The target was a multiubiquitin domain-containing protein from Actinomycetota, possibly a single domain of it.

Target sequence: MAIESQAVPATREKDKEYAIVVNAQSFTVTTREVTFGQIVKLAFGAEVDDPDKTFTITYRKSDDARHDGTLVEGGTVKVKNGTVFNVTSTTRS

Starting nanobody, numbered sequentially along the chain: QVQLQESGGGSVQAGGSLKLSCAASGRSFSELDIGWFRQAPGQDREFVATIFSDGVMFYADSVKGRFTISRDNAKNTGYLQMNSLKPEDTAVYYCAATTLGRGGRLRLYYYWGQGTQVTVSS

Co-folded model of the target and the binder:
Amino acid sequence: MAIESQAVPATREKDKEYAIVVNAQSFTVTTREVTFGQIVKLAFGAEVDDPDKTFTITYRKSDDARHDGTLVEGGTVKVKNGTVFNVTSTTRS
Amino acid sequence: QVQLQESGGGSVQAGGSLKLSCAASGRSFSELDIGWFRQAPGQDREFVATIFSDGVMFYADSVKGRFTISRDNAKNTGYLQMNSLKPEDTAVYYCAATTLGRGGRLRLYYYWGQGTQVTVSS
């Protein structure tokens, strides 16, 4: 992993908040772009970490050019107020 | 290995404030995503807020505008400032942490503190 302290230090101190919905629950996020892992943590972060679980994320009303789609691992979604995510989990036996 | 220790809980009247602290040891704190969760009797543990290693913050709607999450990497400590407390905020509050997720590998919060009780009286 190449870590980059690419602080864009001045641009987004607490000035942008977006109201999003994840699995019918509302959250406020302080970034325009959300990652796969961030969304899973909202939906399932209270659960015990389980390496046998995988997750599927769909979204609607995003600020991407395609408003709806699937958020895959390694991807991001541009959000706006009202962007909706649905997260499902699958556990291997 | 990371160990987490919460402090700052207690009893307070509705409308009051408390500040919770989460002290971390064992691993570089600056690489951790730090979350706060809470559990009231008879309920499932619920997400409250998280601050990611890059400073991005997420809040549950129920606490937005009342709670502020923060971190001080020099002190290896995360904070949850809780203002305008309500009786429904009564719960055991847990600090949790995870390391960076990479590629196709997802990690939820792996490290958990023991919890600190917050009681809000009407």

All structures and outcomes described here were computed by a predictive model, and real binding may differ.

The first design combined p.Gly104Tyr, p.Leu106Met and p.Tyr110Ser in the binder's CDR3. Leu106 had rested against target Gly37, Val40 and Phe55, while Gly104 and Tyr110 only grazed target Glu73 and Asp49, respectively. My reading was a large loss in predicted affinity. No reliable pose emerged, so the responsible replacement could not be identified, and the starting sequence remained the working design.

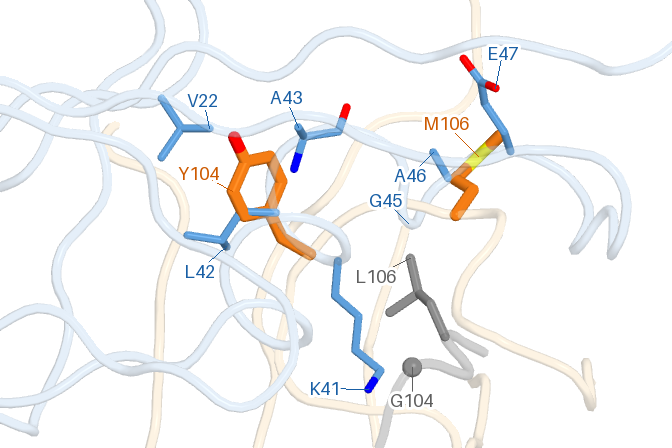
Binder p.Leu106Met and p.Gly104Tyr, overlaid on the earlier pose near target Lys41, Leu42 and Ala46, with old side chains in gray, new ones in orange and target residues in blue. Only one of the repeated predictions is pictured each time, with dashes for its possible hydrogen bonds; the discussion ignores those that don't recur across predictions.

The next design paired p.Phe58Met in CDR2 with p.Arg107Gly in CDR3. Phe58 had lain against target Val29, Gln38 and Leu42, and Arg107 had formed a salt bridge with target Asp49. Together they pushed predicted binding upward, and both entered the working design. Met58 kept the same partners, and Gly107 made a backbone-to-backbone hydrogen bond with target Lys41, although binder Leu108 lost its hydrogen bond to Asp49. Flexible methionine may have fitted better between strand and helix, or glycine may have let the loop approach the helix; the two effects were not separated.

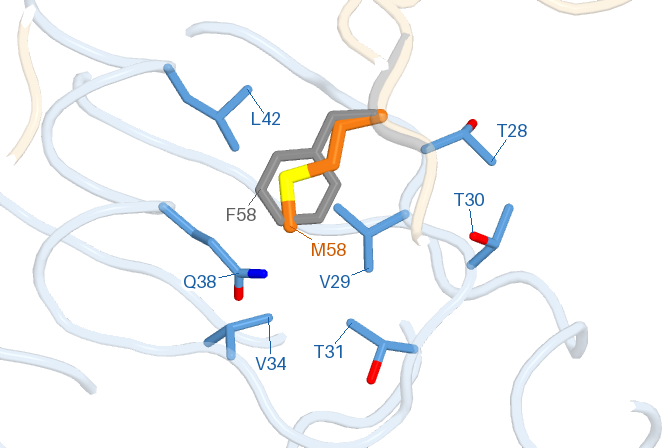
Binder p.Phe58Met among target Val29, Gln38 and Leu42.

The replacements p.Val56Thr, p.Met57Ala and p.Arg105Thr followed. In CDR2, Val56 had touched target Thr31, and Met57 had both packed against and hydrogen-bonded to target Thr30. In CDR3, Arg105 had paired with target Asp49 and contacted the Asp50–Lys53 stretch. The model registered a steep regression from the working design. Ala57 kept the backbone bonds without the packing, Thr56 still touched Thr31, and Thr105 exchanged the arginine's contacts for a backbone hydrogen bond with target Lys41. Reduced nonpolar contact at the two target threonines was one possible cause.

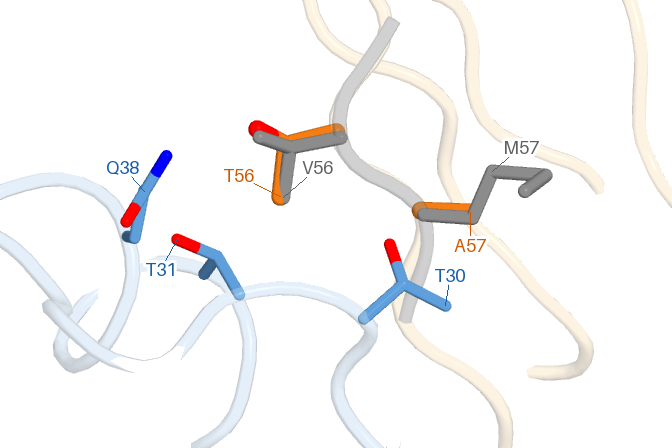
Binder p.Met57Ala and p.Val56Thr beside target Thr30 and Thr31.

Made alone, p.Val56His altered the binder residue lying on target Thr31. I read the result as a probable large drop in affinity. His56 still reached Thr31, and the only contact lost was between binder Phe52 and target Lys41, which hardly explained so large an effect. Since both histidine and threonine are more polar than valine, the position may prefer a small nonpolar side chain.

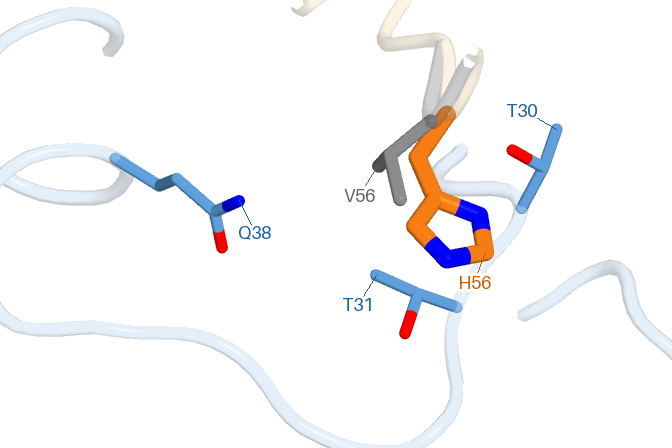
Binder p.Val56His near target Thr30, Thr31 and Gln38.

Another design joined p.Met57Leu, p.Arg105Thr and p.Leu108Gly. Met57 had engaged target Thr30, Arg105 the loop around target Asp49, and Leu108 target Phe44, Asp49 and Phe55. In essence, this moved predicted binding downward. Leu57 preserved the Thr30 contacts, but Thr105 and Gly108 scarcely reached the target. Removing a leucine from two aromatic rings plausibly cost hydrophobic burial, though the missing arginine could also have contributed.

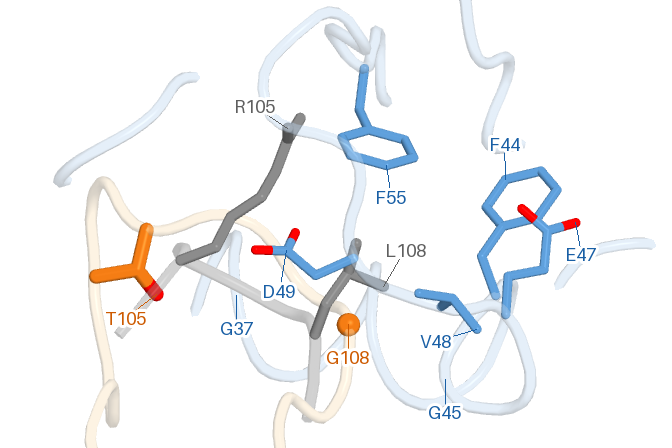
Binder p.Leu108Gly and p.Arg105Thr with target Gly37, Phe44, Asp49 and Phe55.

The CDR2 replacement p.Phe52Leu concerned a ring that had leaned on Gln38 and Lys41 of the target helix. The computed result was an improvement on the working design, and Leu52 was carried forward. Leucine retained both contacts, and binder Met58 now reached Lys41 as well. The smaller side chain probably left room for closer packing around the lysine's aliphatic stem.

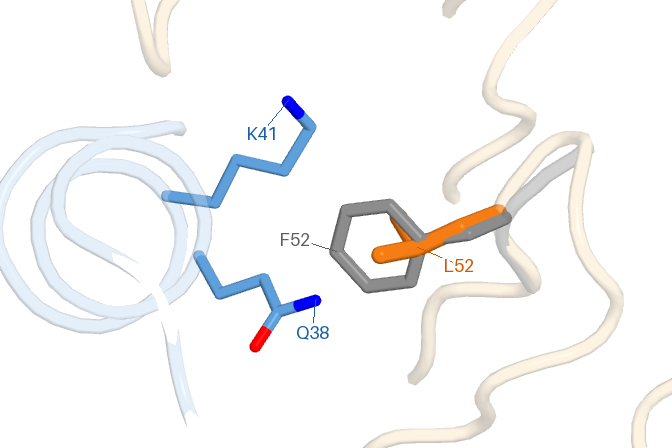
Binder p.Phe52Leu facing target Gln38 and Lys41.

With p.Tyr109Gly, CDR3 gave up a ring that had covered target Lys41 and Gly45. My assessment was a severe loss of predicted affinity. The pose shifted and Gly109 merely brushed target Val48 and Asp49. Binder Asp33 lost its packing on Lys41, and framework Phe37 and Arg45 lost theirs on target Ala46, although binder Tyr110 gained contacts. A target glycine leaves flat backbone exposed, and a ring lying there probably held the binder in register.

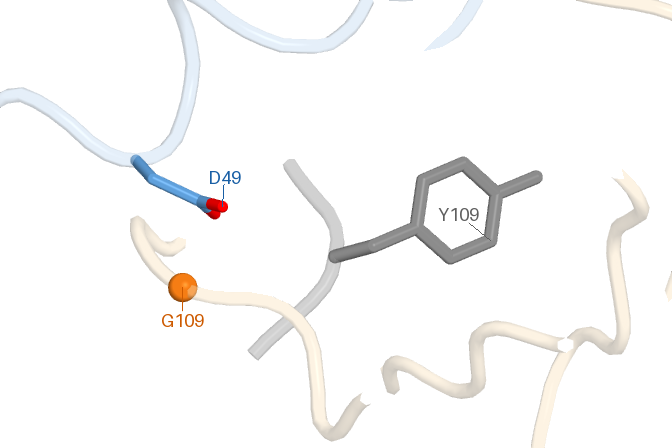
Binder p.Tyr109Gly near target Asp49, with the earlier binder overlaid on the new pose.

The following design carried p.Met58Tyr, p.Arg105Tyr and p.Tyr109Asn. Met58 had sat among target Val29, Gln38, Lys41 and Leu42, Arg105 had paired with target Asp49, and Tyr109 had covered target Lys41 and Gly45. These replacements drove predicted binding sharply downward. The model found no dependable pose; removal of the Tyr109 ring might have sufficed, but crowding at position 58 was also conceivable.

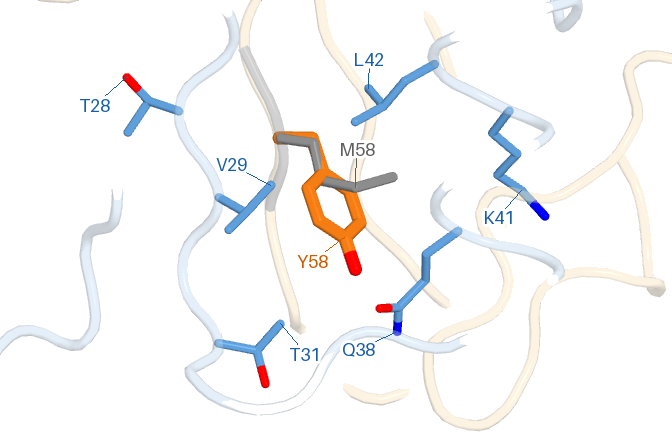
Binder p.Met58Tyr, overlaid on the earlier pose among target Val29, Gln38, Lys41 and Leu42.

Next came p.Asp33Phe, p.Leu52Ala and p.Gly107Tyr, all around the target helix. Asp33, in CDR1, had formed a salt bridge with target Lys41, Leu52 had contacted target Gln38 and Lys41, and Gly107 had lightly touched the helix. The prediction was a major step back from the working design. Without a credible pose, lost charge pairing, reduced packing and added bulk could not be distinguished.

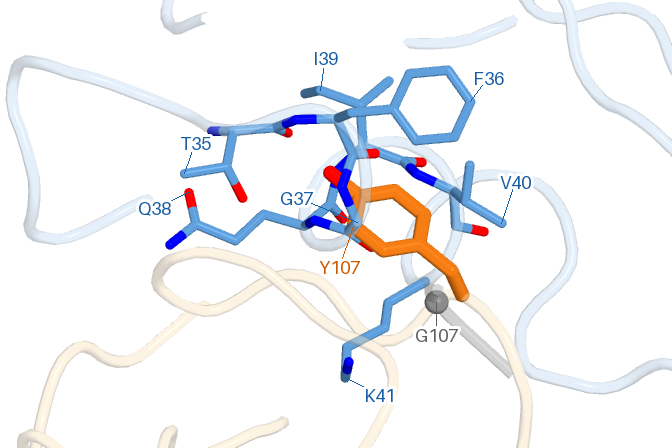
Binder p.Gly107Tyr, overlaid on the earlier pose beside target Gly37, Val40 and Lys41.

The pair p.Asp33Ala and p.Gly107Ile again altered the binder's salt-bridge partner for target Lys41 and the glycine that skimmed target Gly37, Val40, Lys41 and Gly45. I took the outcome as a large predicted loss of affinity. Again the binder could not be placed with confidence. Alanine cannot neutralize a lysine, and branched isoleucine may not have fitted so near the helix.

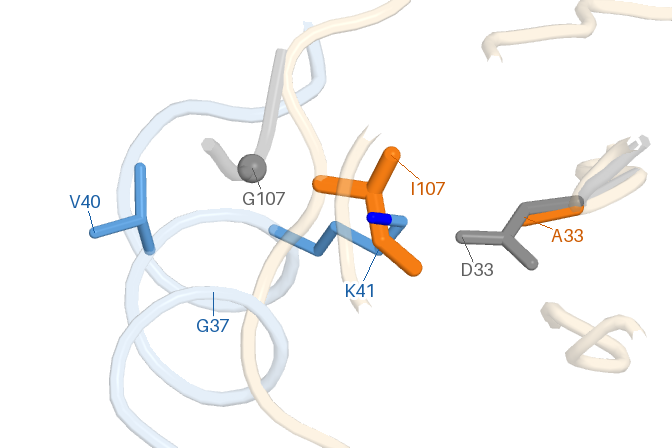
Binder p.Gly107Ile and p.Asp33Ala, overlaid on the earlier pose near target Gly37, Val40 and Lys41.

In p.Tyr109Asp with p.Tyr110Trp, the changes fell on adjacent CDR3 rings, the first lying on target Lys41 and Gly45 and the second on target Asp49. Expected binding went far downward. Asp109 made no lasting contact, while Trp110 spread over Lys41, Gly45, Val48 and Asp49. Binder Asp33 and Leu52 lost their packing on Lys41, suggesting that a ring supplied from the neighboring position did not restore the original arrangement.

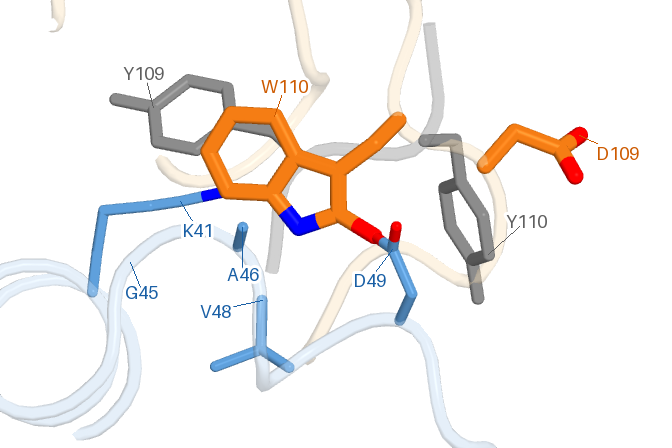
Binder p.Tyr110Trp and p.Tyr109Asp with target Lys41, Gly45, Val48 and Asp49.

The single replacement p.Tyr110Asn changed the binder ring that had rested on target Asp49. The model showed essentially no change from the working design, which kept its tyrosine. Asn110 maintained the contact, so an aromatic side chain appeared unnecessary here.

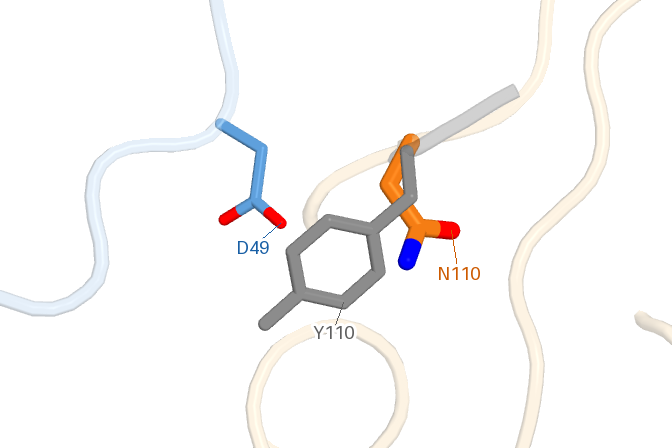
Binder p.Tyr110Asn beside target Asp49.

Tested alone, p.Asp33Tyr replaced the CDR1 carboxylate paired with target Lys41. My reading was a probable large loss in affinity. No trustworthy pose was obtained. As phenylalanine and alanine at this position had accompanied similar results, loss of the negative charge was the simplest common explanation.

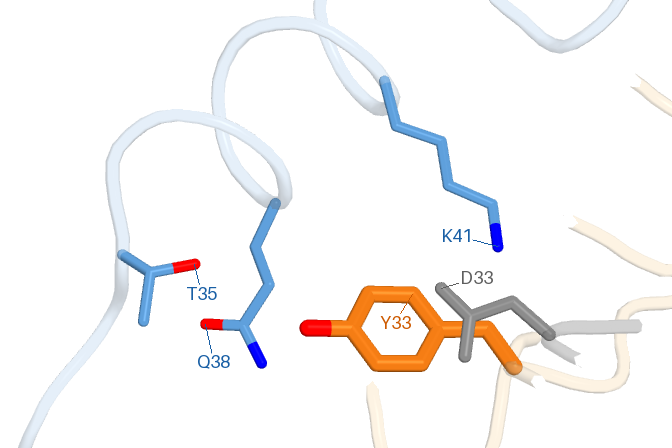
Binder p.Asp33Tyr near target Thr35, Gln38 and Lys41.

A further design comprised p.Tyr59Phe, p.Leu108Met and p.Tyr109Lys. The backbone of CDR2 Tyr59 had hydrogen-bonded to target Thr28, Leu108 had contacted target Phe44, Asp49 and Phe55, and Tyr109 had covered target Lys41 and Gly45. The set pushed predicted binding strongly downward. Phe59 kept the backbone bond and Met108 settled on target Val40, Val48 and Phe55, but Lys109 only grazed Asp49. Binder Tyr110 moved onto Lys41 as Asp33 and Leu52 lost their packing there, a pattern that again implicated position 109.

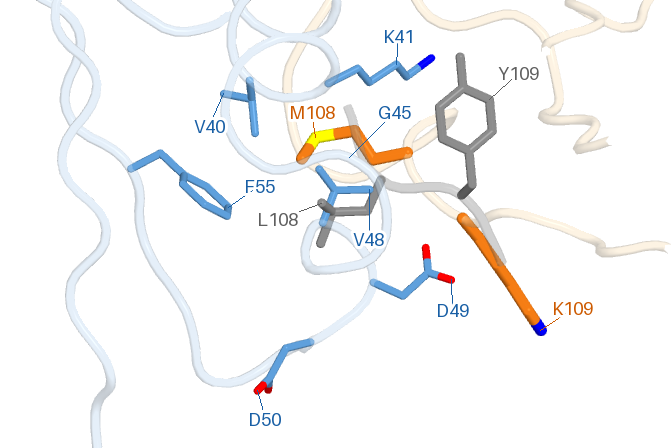
Binder p.Leu108Met and p.Tyr109Lys with target Val40, Lys41, Asp49 and Phe55.

The CDR3 replacements p.Arg105Val, p.Tyr109His and p.Tyr110Phe were then combined. Arg105 and Tyr110 had both engaged target Asp49, and Tyr109 had lain across target Lys41 and Gly45. This was computed as a large regression from the working design. Val105 had no stable partner, His109 hardly touched the target, and Phe110 moved onto Lys41 and Val48 while staying on Asp49. Histidine's smaller, more polar ring apparently could not stand in for tyrosine, although it was not tested alone.

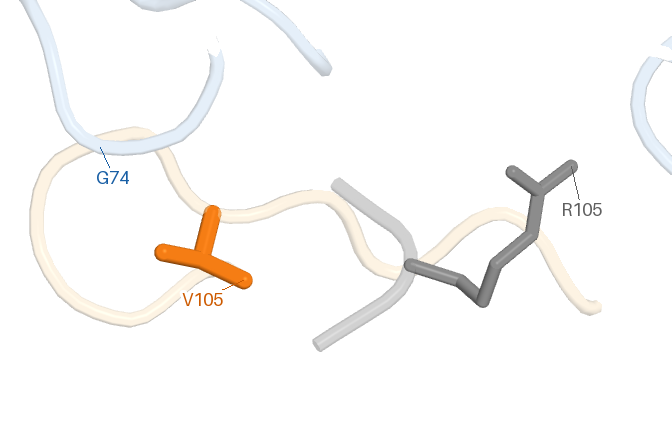
Binder p.Arg105Val near target Gly74, with the earlier binder overlaid on the new pose.

Also within CDR3 were p.Thr98Asp, p.Arg105Ser and p.Tyr110Ser. Thr98 had only brushed target Lys41, Arg105 had held target Asp49 and the adjoining backbone, and Tyr110 had rested on Asp49. I read this as a gain in predicted affinity, and all three joined the working design. Asp98 gave Lys41 a second salt bridge, Ser110 hydrogen-bonded to Asp49, and binder Arg45 gained a hydrogen bond to the backbone of target Ala46. Ser105 made almost no contact, so the arginine was dispensable in this setting. The added charge pair was an attractive explanation, but it was not isolated.

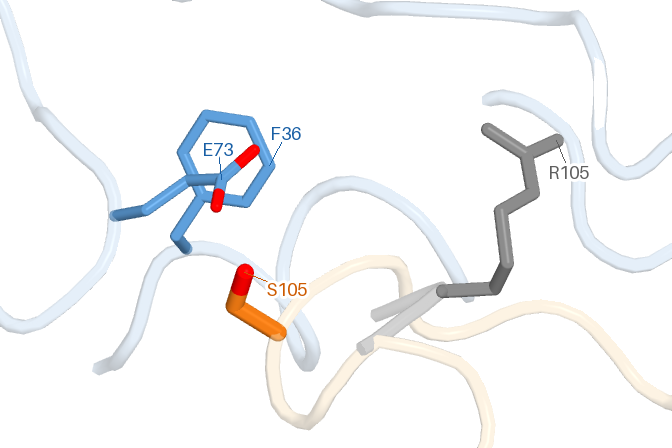
Binder p.Arg105Ser near target Phe36 and Glu73, with the earlier binder overlaid on the new pose.

In CDR2, p.Gly55Asn added a side chain where the binder had just grazed target Thr30. It moved predicted binding essentially nowhere and was not adopted. Asn55 remained equally peripheral, presumably facing solvent.

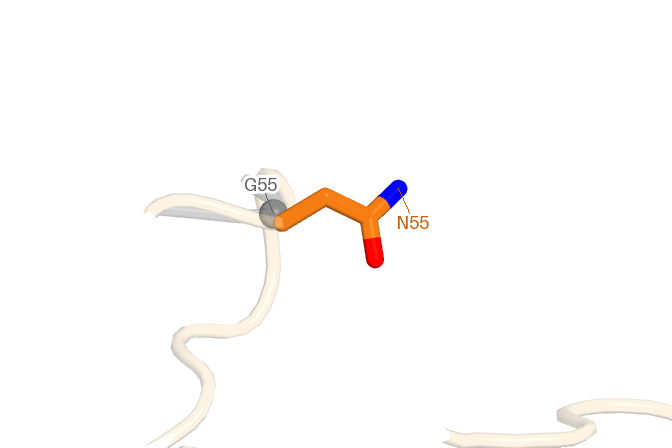
Binder p.Gly55Asn, with no target residue near enough to be drawn.

The replacements p.Ser105Ala and p.Tyr109Asp affected a serine in faint contact with target Gly37 and the ring over target Lys41 and Gly45. The model indicated a regression from the working design. Neither new residue held a steady contact, and the pose shifted, weakening the binder's contacts with target Ala46 despite some new packing elsewhere. As before, the missing ring was the likelier cause.

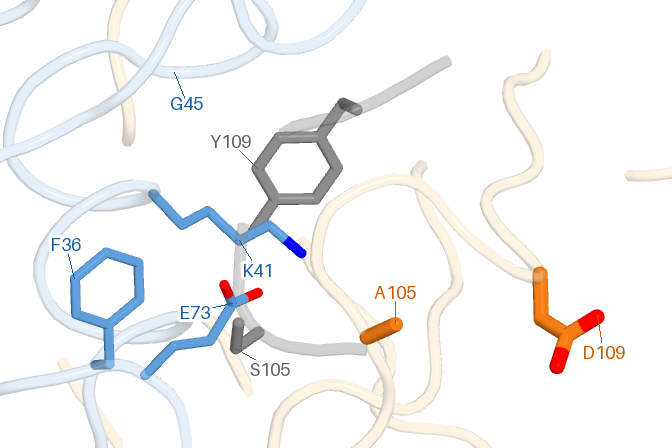
Binder p.Ser105Ala and p.Tyr109Asp with target Phe36, Lys41, Gly45 and Glu73.

The design p.Leu108Asn placed an amide where the binder's leucine had contacted target Val40, Phe44, Asp49 and Phe55. My assessment was a probable loss in affinity. Asn108 hydrogen-bonded to the Phe44 backbone and still touched Asp49, but it gave up the hydrophobic packing, and binder Met58 no longer packed against target Lys41. A hydrogen bond seemed poor compensation in so nonpolar a site.

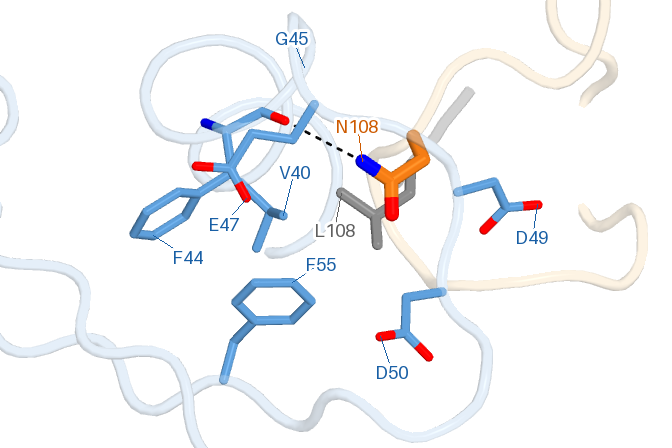
Binder p.Leu108Asn among target Val40, Phe44, Asp49 and Phe55.

The best design overall thus carried p.Phe52Leu, p.Phe58Met, p.Thr98Asp, p.Arg105Ser, p.Arg107Gly and p.Tyr110Ser. It was predicted to bind far better than the starting nanobody, through a confidently modelled interface.

Final sequence: QVQLQESGGGSVQAGGSLKLSCAASGRSFSELDIGWFRQAPGQDREFVATILSDGVMMYADSVKGRFTISRDNAKNTGYLQMNSLKPEDTAVYYCAADTLGRGGSLGLYSYWGQGTQVTVSS

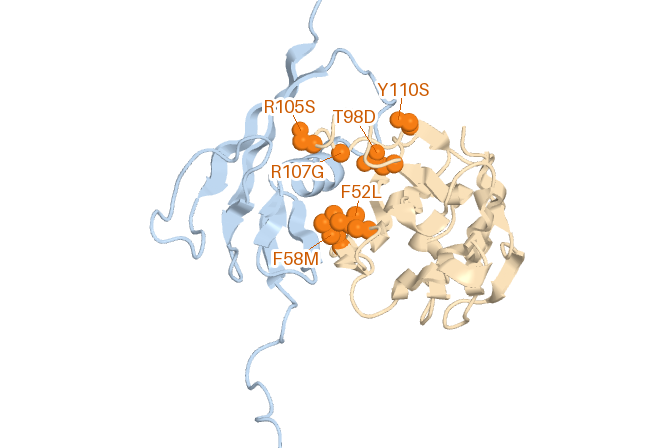
The final complex, with the target in pale blue, the binder in pale orange and side chains that differ from the start as orange spheres.

The predictions favored a binder organized around target Lys41, with carboxylates at binder positions 33 and 98 meeting its charge and Leu52, Met58 and Tyr109 enclosing its stem. They also favored tyrosine at 109 over target Gly45, leucine at 108 against target Val40, Phe44 and Phe55, and valine at 56 on target Thr31. Binder Met57, Tyr59 and Asp61 supplied backbone hydrogen bonds along target Ser26–Thr30, while framework Phe37, Arg45 and Phe47, which were never varied, covered target Gly45, Ala46, Phe27 and Leu42. Target Asp49 was met by binder Arg102 and Ser110, and there was some latitude at binder positions 55, 105 and 110. The predictions disfavored removing the charge at 33, replacing the tyrosine at 109, placing polar residues at 56 or 108 and, less certainly, adding bulk at 107.